# Reading the interface of a minibinder, change by change

The surface this binder covers runs from exposed strands and loops, where backbone groups are open to hydrogen bonding, to a stretch rich in tryptophan and charged side chains. It belongs to a pyridoxamine 5'-phosphate oxidase N-terminal domain-containing protein from the TACK group. All structures and binding outcomes described here are computed predictions, not measurements.

Target sequence: MNPRTDRFLKSQDHCRLATIDDNGFPHCVPVGFWFSGSLIYIPTNSKSVKARNLRRNKKCCVIVDLYKGGKGRGVMLQGTGKLAVGKEFLHAKNVVEQSTGWKLDRWEVGLARKDRVDTMILFKPTK

Starting minibinder, 91 residues: DEEVLRRAKAELVSSDPDEAAYRLEHRGRPVFLQIKLDKNGRASAARIFIFDDDPPFAEILLRAAQVARENAEGMTERSVVVLVAEELLRH

Here is the predicted structure of the unmutated complex.
Amino acid sequence: MNPRTDRFLKSQDHCRLATIDDNGFPHCVPVGFWFSGSLIYIPTNSKSVKARNLRRNKKCCVIVDLYKGGKGRGVMLQGTGKLAVGKEFLHAKNVVEQSTGWKLDRWEVGLARKDRVDTMILFKPTK
Amino acid sequence: DEEVLRRAKAELVSSDPDEAAYRLEHRGRPVFLQIKLDKNGRASAARIFIFDDDPPFAEILLRAAQVARENAEGMTERSVVVLVAEELLRH
């Protein structure tokens, strides 16, 4: 990945993730992310549509775009999303905390179990 | 503004010298805002977690996150929370 794209990804905090559903149709939603060590980290719930789709088919696409002051910038990345759960989730969370300085343990209070963040999608660009 | 914060149900969740975290509420769903603070107590960055599976709600959060990211630097902590609350209440 070239340095200019790397810097752009590090400067952004949201993207759109496209996954493939059981009928072969795209499912696309905005998500928060962190970019670190050539991976895109996307926190989610293990029962979400995007997590179910990736469990079945790891192929996915991420678009990171910015439109400000009449100017647009964007990066589209194709790759694979691996689901990190349990201990792997805690490890991924720690990696993000160490590399970015954000304290991610603050957001677990008050969420219902069905809505809690318990999974990290580890997106690996293949192109 | 106190009325905006009350309507958005803004609540401080944690506070450190370099970071504050707030829970807000919109349409019965939690919104999580995290603010990095410089040595003078001014915001250096602000971030909203978007992990919701509902596309219309996630889009509202994306807009609030963009407003915060574009405008938070240099603001007081309270002003950032008001800014986010105002954006949420537009939707």

The binder's strands lie against the target from Gly101 to Leu111. The loop that follows them reaches target Gly32 and Lys50, and the binder's second helix covers target Asp13, His14 and Pro30. Each variant is made from the best design so far, and its changes carry forward only if it improves on that design.

## 1. Val31Ala, Phe49Leu, Ile50Pro and Ala65Arg

In the binder's loop, Phe49 rests against target Trp34 and Trp107, while Ile50 touches target His14 and Val31 and pairs its backbone with Gly32. Binder Val31 has no steady partner, and Ala65 grazes target His14.

I'd call this set a predicted loser for binding. Arg65 gains a salt bridge to target Asp13, but binder Arg47 loses its hydrogen bonds to the target backbone. Pro50, lacking an amide hydrogen, merely leans on target Gly32. Either loss could be responsible.

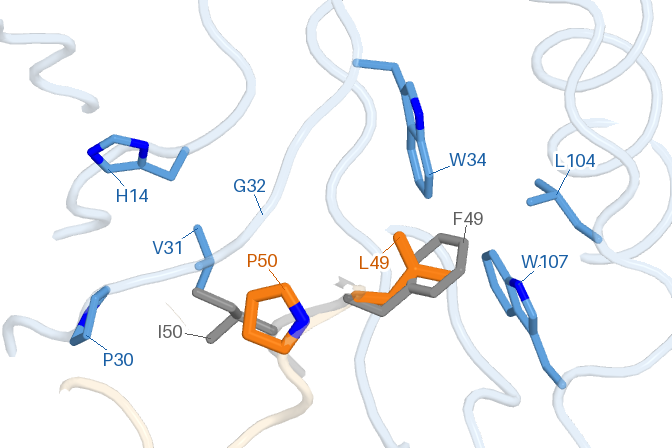
Phe49Leu and Ile50Pro near target Gly32, Trp34 and Trp107, with old side chains gray, new ones orange and target residues blue. Each close-up shows one of several predicted models, with close polar atoms joined by dashes; the text follows the consensus of the predictions, so the two can differ.

## 2. Phe49Arg, Phe51Tyr, Leu62Ala and Gln66Ile

In the loop, Phe49 contacts target Trp34 and Trp107, and Phe51 contacts target Leu111 and Val117. On the helix, Leu62 meets target His14, while Gln66 has no lasting contact.

Once these changes are introduced, the predicted interaction strengthens, and all four carry forward. Arg49 hydrogen-bonds to the backbone of target Trp107 and Asp115, and Tyr51 lies against that aspartate. Ala62 settles on target Pro30 as Ile66 takes over target His14. Better helix packing and new polar contacts may both help, but neither is isolated.

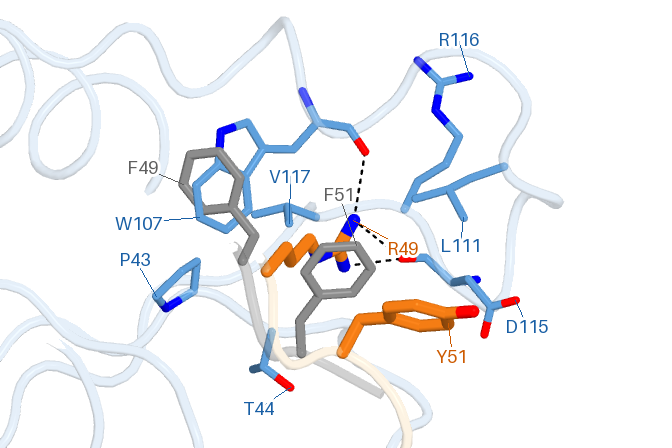
Phe49Arg and Phe51Tyr beside target Trp107, Asp115 and Val117.

## 3. Glu19Arg, Arg23Lys, Gln34Arg and Asp53Phe

Binder Glu19 and Asp53 form salt bridges with target Arg106 and Lys50, respectively. Gln34, on the third strand, sits against target Trp102 and Trp107 and bonds to the Lys103 backbone. Arg23 brushes target Val109 and Gly110.

With these changes in place, the binder is predicted to fall far short of the best design so far. No reliable bound arrangement emerges. Removing acids that face positive target residues is a plausible cause.

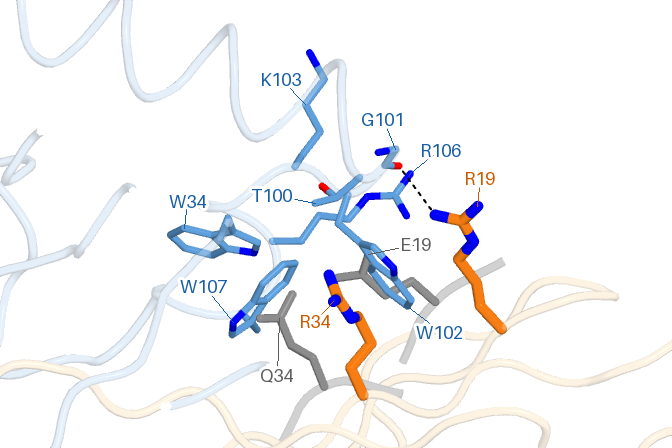
Gln34Arg and Glu19Arg with target Trp102, Lys103, Arg106 and Trp107.

## 4. Arg69Gln

Arg69, on the second helix, hydrogen-bonds to target Gln12 and forms a salt bridge with target Asp13.

The modeled change appears to leave binding essentially unaffected. Gln69 still touches target Asp13 and bonds to the backbone of target Ser11, suggesting that a neutral polar group can stand in for the charge. The design retains Arg69.

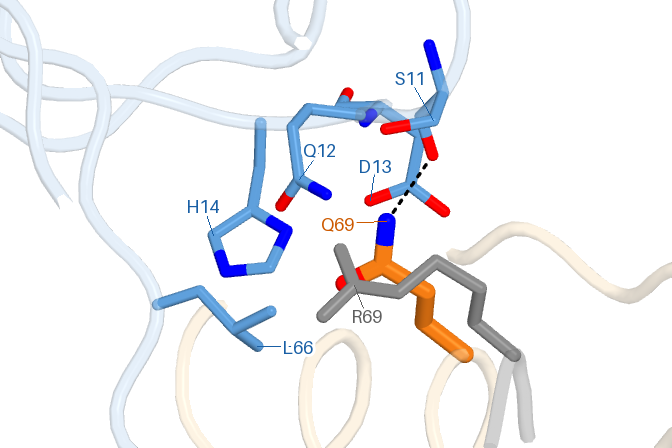
Arg69Gln next to target Ser11, Gln12 and Asp13.

## 5. Arg23Leu, Lys36Asp, Arg49Ile and Arg69Asn

Lys36 bonds to the target backbone at Gly101, as Arg49 does at Trp107 and Asp115. Arg69 pairs with target Asp13, and Arg23 skims target Val109.

I'd call this combination a heavy loser for predicted binding. The binder cannot be placed with confidence. Several long hydrogen-bond donors disappear together, which may be more than the interface can absorb.

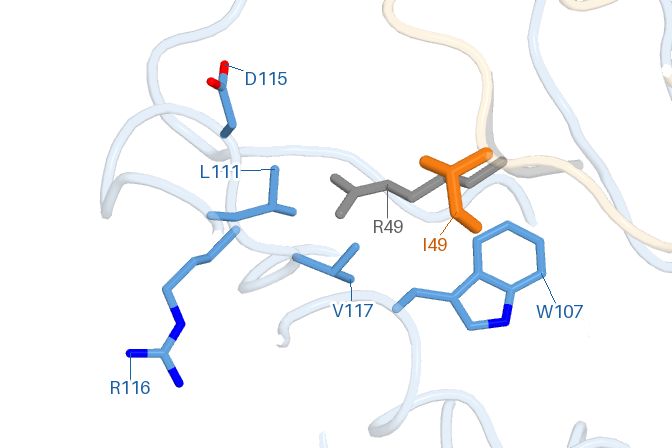
Arg49Ile, laid onto the earlier design's pose, near target Trp107, Asp115 and Val117.

## 6. Phe32Val

Phe32, on the third strand, lies against target Leu111.

Once valine is introduced, the computed interaction persists about as before, so Phe32 stays. Val32 reaches target Trp107 and Leu111, and binder Pro30 also meets that leucine. An aromatic ring seems unnecessary for covering this nonpolar patch.

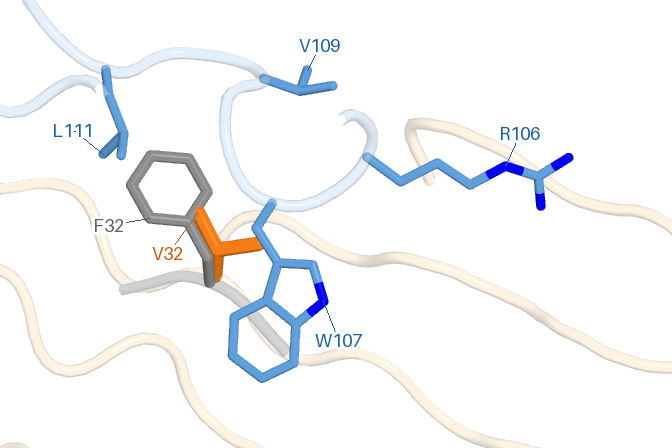
Phe32Val beside target Trp107 and Leu111.

## 7. Pro30Leu, Arg47Ile, Asp53Gln and Ala62Ser

Arg47, on the fourth strand, bonds to the backbone of target Asp13 and Phe33 amid Trp34, Trp102 and Trp107. Binder Asp53 pairs with target Lys50, Ala62 touches target Pro30, and the binder's own Pro30 grazes target Leu111.

With this set in place, the binder greatly underperforms the best design so far in the prediction. Its position is too uncertain to read contacts from. Losing Arg47 or the Asp53 charge could explain this.

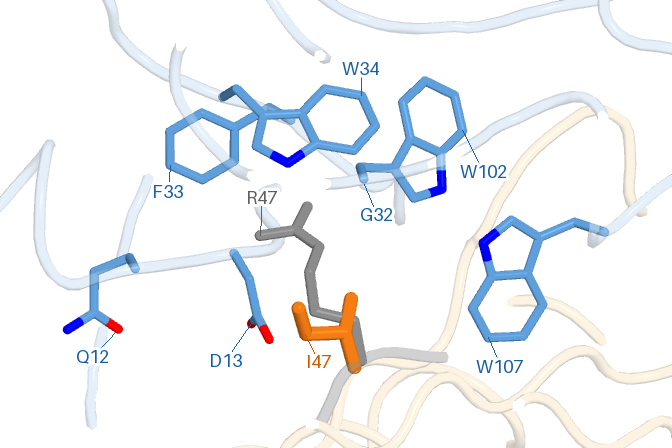
Arg47Ile with target Asp13, Phe33, Trp34 and Trp102.

## 8. Tyr51Asp

Tyr51, in the binder's loop, rests against target Asp115.

What is modeled here is a ring exchanged for a small acid, and it appears to enhance binding. Asp51 hydrogen-bonds to target Thr44 and forms a salt bridge with target Lys50, while binder Ile50 regains its backbone bond to target Gly32. A carboxylate probably suits the nearby hydroxyl and amine better than a bulky ring does. Asp51 carries forward.

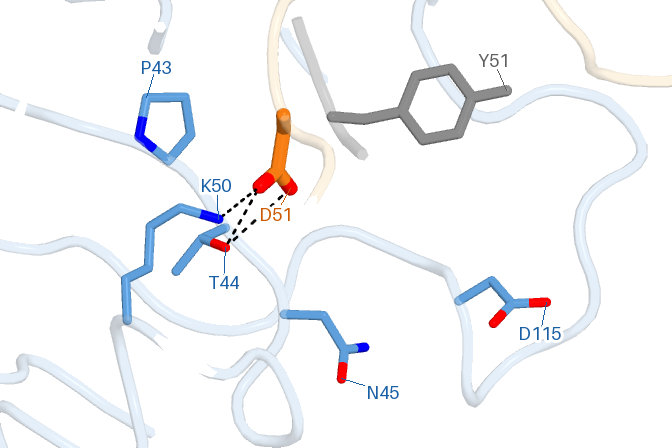
Tyr51Asp among target Thr44, Lys50 and Asp115.

## 9. Ile35Lys, Lys36Phe, Arg49Val and Ile50Gln

Ile35 only just reaches target Trp102. Lys36 and Arg49 bond to the target backbone, and Ile50 nestles against target His14, Pro30 and Val31.

I'd expect this variant to lose badly at binding, and no dependable complex is predicted. Phenylalanine and valine cannot make side-chain hydrogen bonds, while glutamine brings a polar group to a largely nonpolar site. Any of these may contribute.

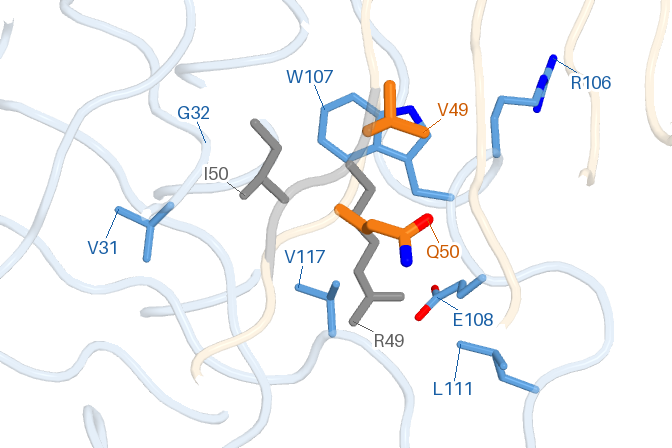
Arg49Val and Ile50Gln, laid onto the earlier design's pose, near target Val31, Gly32 and Trp107.

## 10. Arg47Glu

Arg47 donates hydrogen bonds to the backbone of target Asp13 and Phe33 and lies along target Trp34 and Trp102.

Once the charge is reversed, the predicted interaction weakens. Glu47 bonds to target Trp102, but gives up the backbone bonds and puts negative charge near target Asp13. Because this change comes alone, it is good evidence that the site prefers a long, positive donor to an acid.

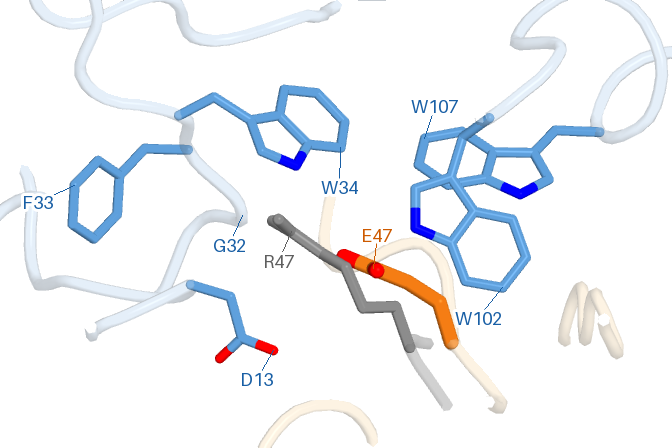
Arg47Glu near target Asp13, Phe33 and Trp102.

## 11. Ile35Met, Glu59Leu, Ala65Thr and Arg69Ala

Along the helix, Glu59 forms a salt bridge with target Arg16, and Arg69 with target Asp13. Ile35 and Ala65 make only glancing contact with target Trp102 and Asp13, respectively.

With these changes in place, the modeled binder trails the best design so far by a wide margin. Leu59 keeps contact with target Pro30, while the other new residues hardly engage. The loss of the helix's salt bridges is the likeliest cause, though the changes cannot be separated.

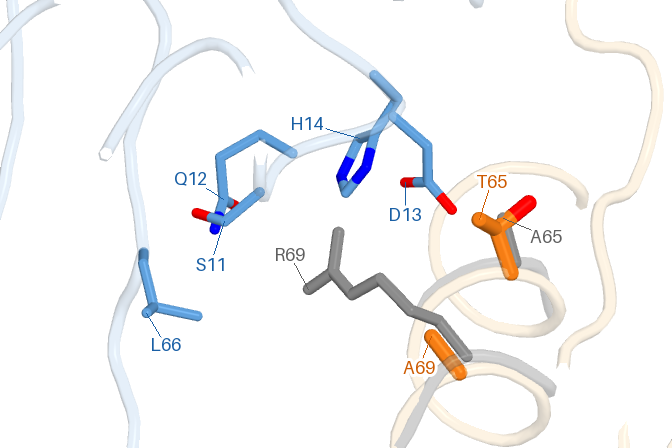
Arg69Ala and Ala65Thr beside target Asp13 and His14.

## 12. Arg49Leu

Arg49 lies on target Trp107 and bonds to the target backbone there and at Asp115.

Modeled alone, this change appears to leave binding much the same, and Arg49 stays. Leu49 fits against target Trp107 and Val117, and binder Asp18 gains a salt bridge to target Lys103. The arginine's hydrogen bonds thus look replaceable, a warning against crediting them for variant 2 or blaming their loss alone for variants 5 and 9.

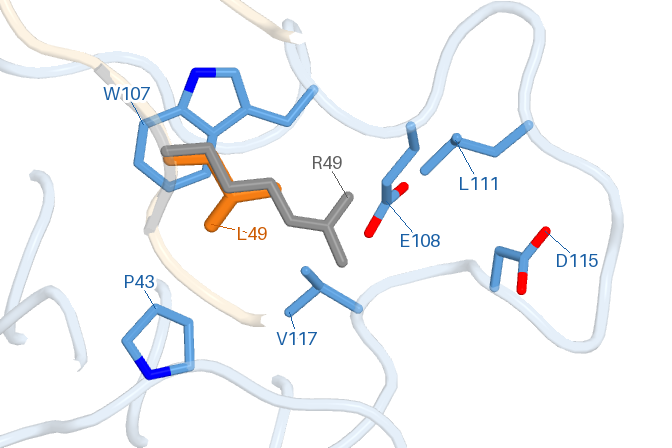
Arg49Leu with target Trp107, Asp115 and Val117.

## 13. Glu19Gln

Glu19, on the second strand, forms a salt bridge with target Arg106.

I'd call Glu19Gln neutral for predicted binding, and it is not kept. Gln19 touches target Lys103 and bonds to the backbone of target Gly101, while binder Lys36 loses its bond there. The exchanges seem to cancel.

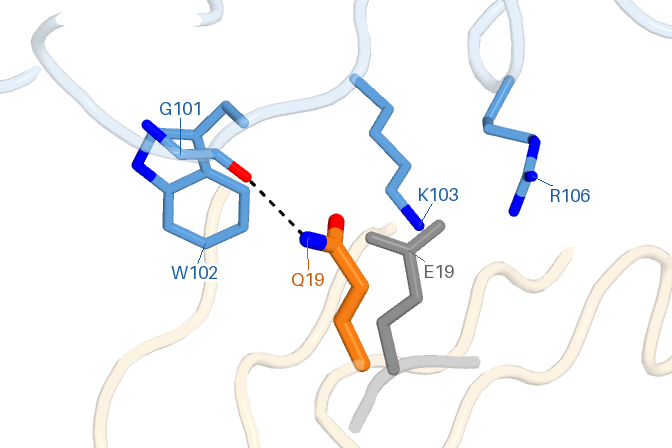
Glu19Gln near target Gly101, Lys103 and Arg106.

## 14. Glu59Asp

On the helix, Glu59 pairs with target Arg16 and touches target Pro30.

Once the shorter acid is introduced, the expected interaction holds roughly steady, so Glu59 remains. Asp59 keeps the salt bridge without the proline contact, suggesting that charge matters more here than length.

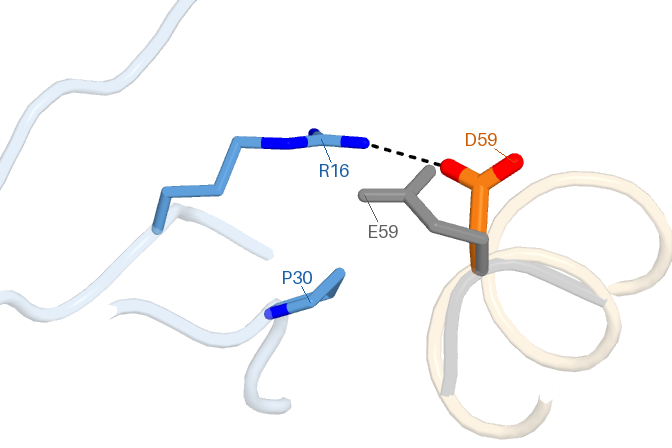
Glu59Asp beside target Arg16 and Pro30.

## 15. His26Tyr, Ile50Tyr, Asp51Phe and Ile66Arg

Binder Ile50 and Ile66 both contact target His14, with Ile50 also meeting target Pro30, Val31 and Gly32. Asp51 engages target Thr44 and Lys50, and His26 has no stable partner.

With these larger residues in place, the binder is predicted to do far worse than the best design so far. Tyr50 retains only target His14, Phe51 trades polar partners for target Val117, and Arg66 merely skims target Leu66. The added bulk may spoil the loop's fit.

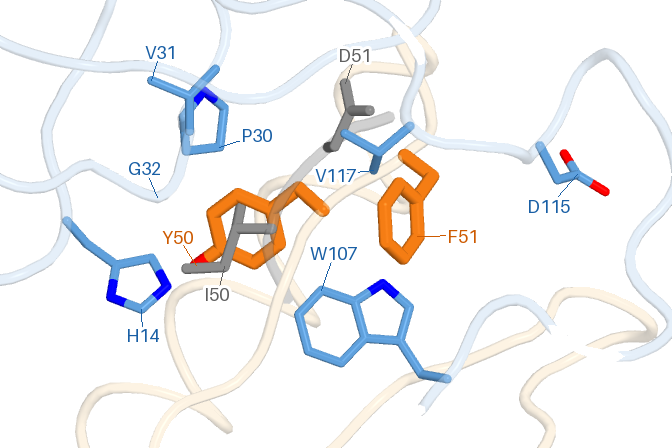
Ile50Tyr and Asp51Phe with target His14, Gly32 and Val117.

## 16. Phe32Pro

Binder Phe32 now contacts target Trp107, Glu108 and Leu111.

What is modeled is a proline within a strand, and it appears to enhance binding, so it carries forward. Pro32 sits on target Trp107, binder Pro30 picks up target Leu111, and Asp53 gains a backbone hydrogen bond to target His27. Proline often disrupts strands, and smaller size alone is no explanation, since valine was neutral in an earlier background. Backbone restraint may help, but the contacts do not settle it.

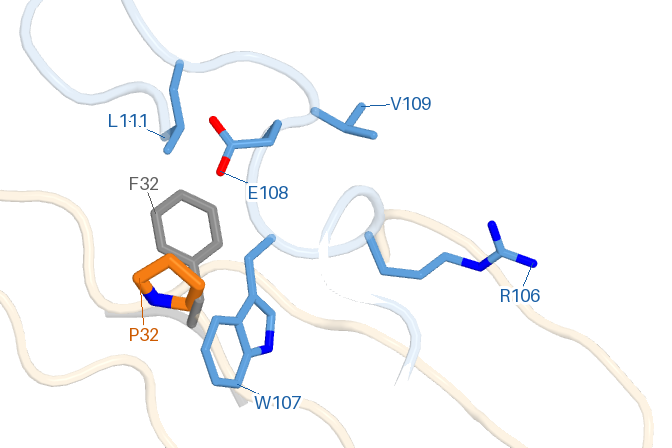
Phe32Pro near target Trp107, Glu108 and Leu111.

## 17. Ala21Leu, Leu33Ala, Arg49Gln and Ile50Glu

Ala21 and Leu33 lightly touch target Arg106 and Trp107, respectively. Arg49 now pairs with target Glu108 and contacts Trp107, Asp115 and Val117, while Ile50 holds its place by target Pro30 and Val31.

I'd call this set a major loser for predicted binding. No trustworthy placement is found. Putting a charge in the largely nonpolar site of Ile50 is a reasonable suspect, though the strand changes could also disturb the binder's fold.

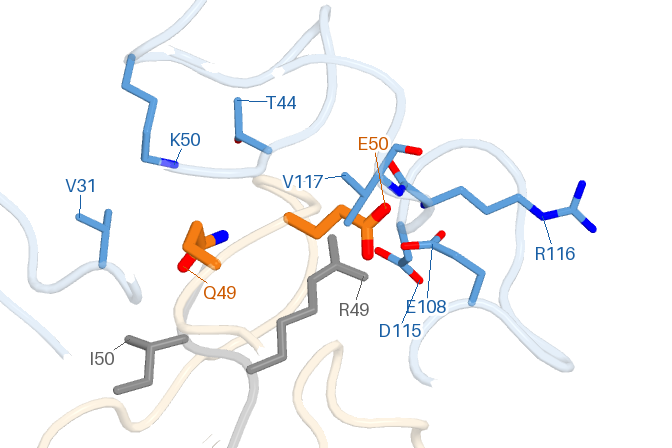
Arg49Gln and Ile50Glu, laid onto the earlier design's pose, near target Val31, Glu108 and Asp115.

## What the predictions favor

The best design overall is variant 16, which carries Phe32Pro, Phe49Arg, Phe51Asp, Leu62Ala and Gln66Ile relative to the start. It is predicted to bind far better than the starting design, with a confidently modeled interface.

Final sequence: DEEVLRRAKAELVSSDPDEAAYRLEHRGRPVPLQIKLDKNGRASAARIRIDDDDPPFAEILARAAIVARENAEGMTERSVVVLVAEELLRH

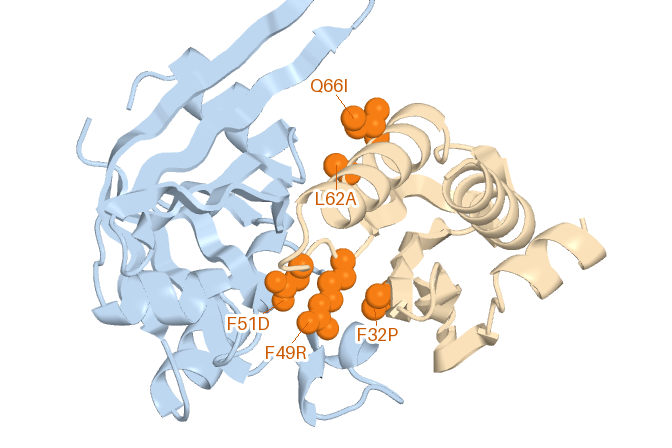
The whole final complex, with the target pale blue, the binder pale orange and side chains that differ from the start as orange spheres.

Single changes give the firmest guidance. The predictions favor arginine at binder position 47, reaching backbone groups beside target Asp13, a small acid at 51, facing target Thr44 and Lys50, and proline at 32, against target Trp107.

Combined changes suggest keeping isoleucine at 50, with its backbone paired to target Gly32, and nonpolar residues at 62 and 66 over target Pro30 and His14. They also point to acids at 53 and 59, opposite target Lys50 and Arg16, and to long polar side chains at 34 and 36 along target Trp102. There is some freedom: position 49 accepts arginine or leucine, 59 takes either acid, and 19 and 69 each tolerate glutamine.

The predictions disfavor an acid at 47 and the removal of several polar contacts at once. Proline, aromatic and polar replacements at 50 also look best avoided, although each appears only alongside other changes.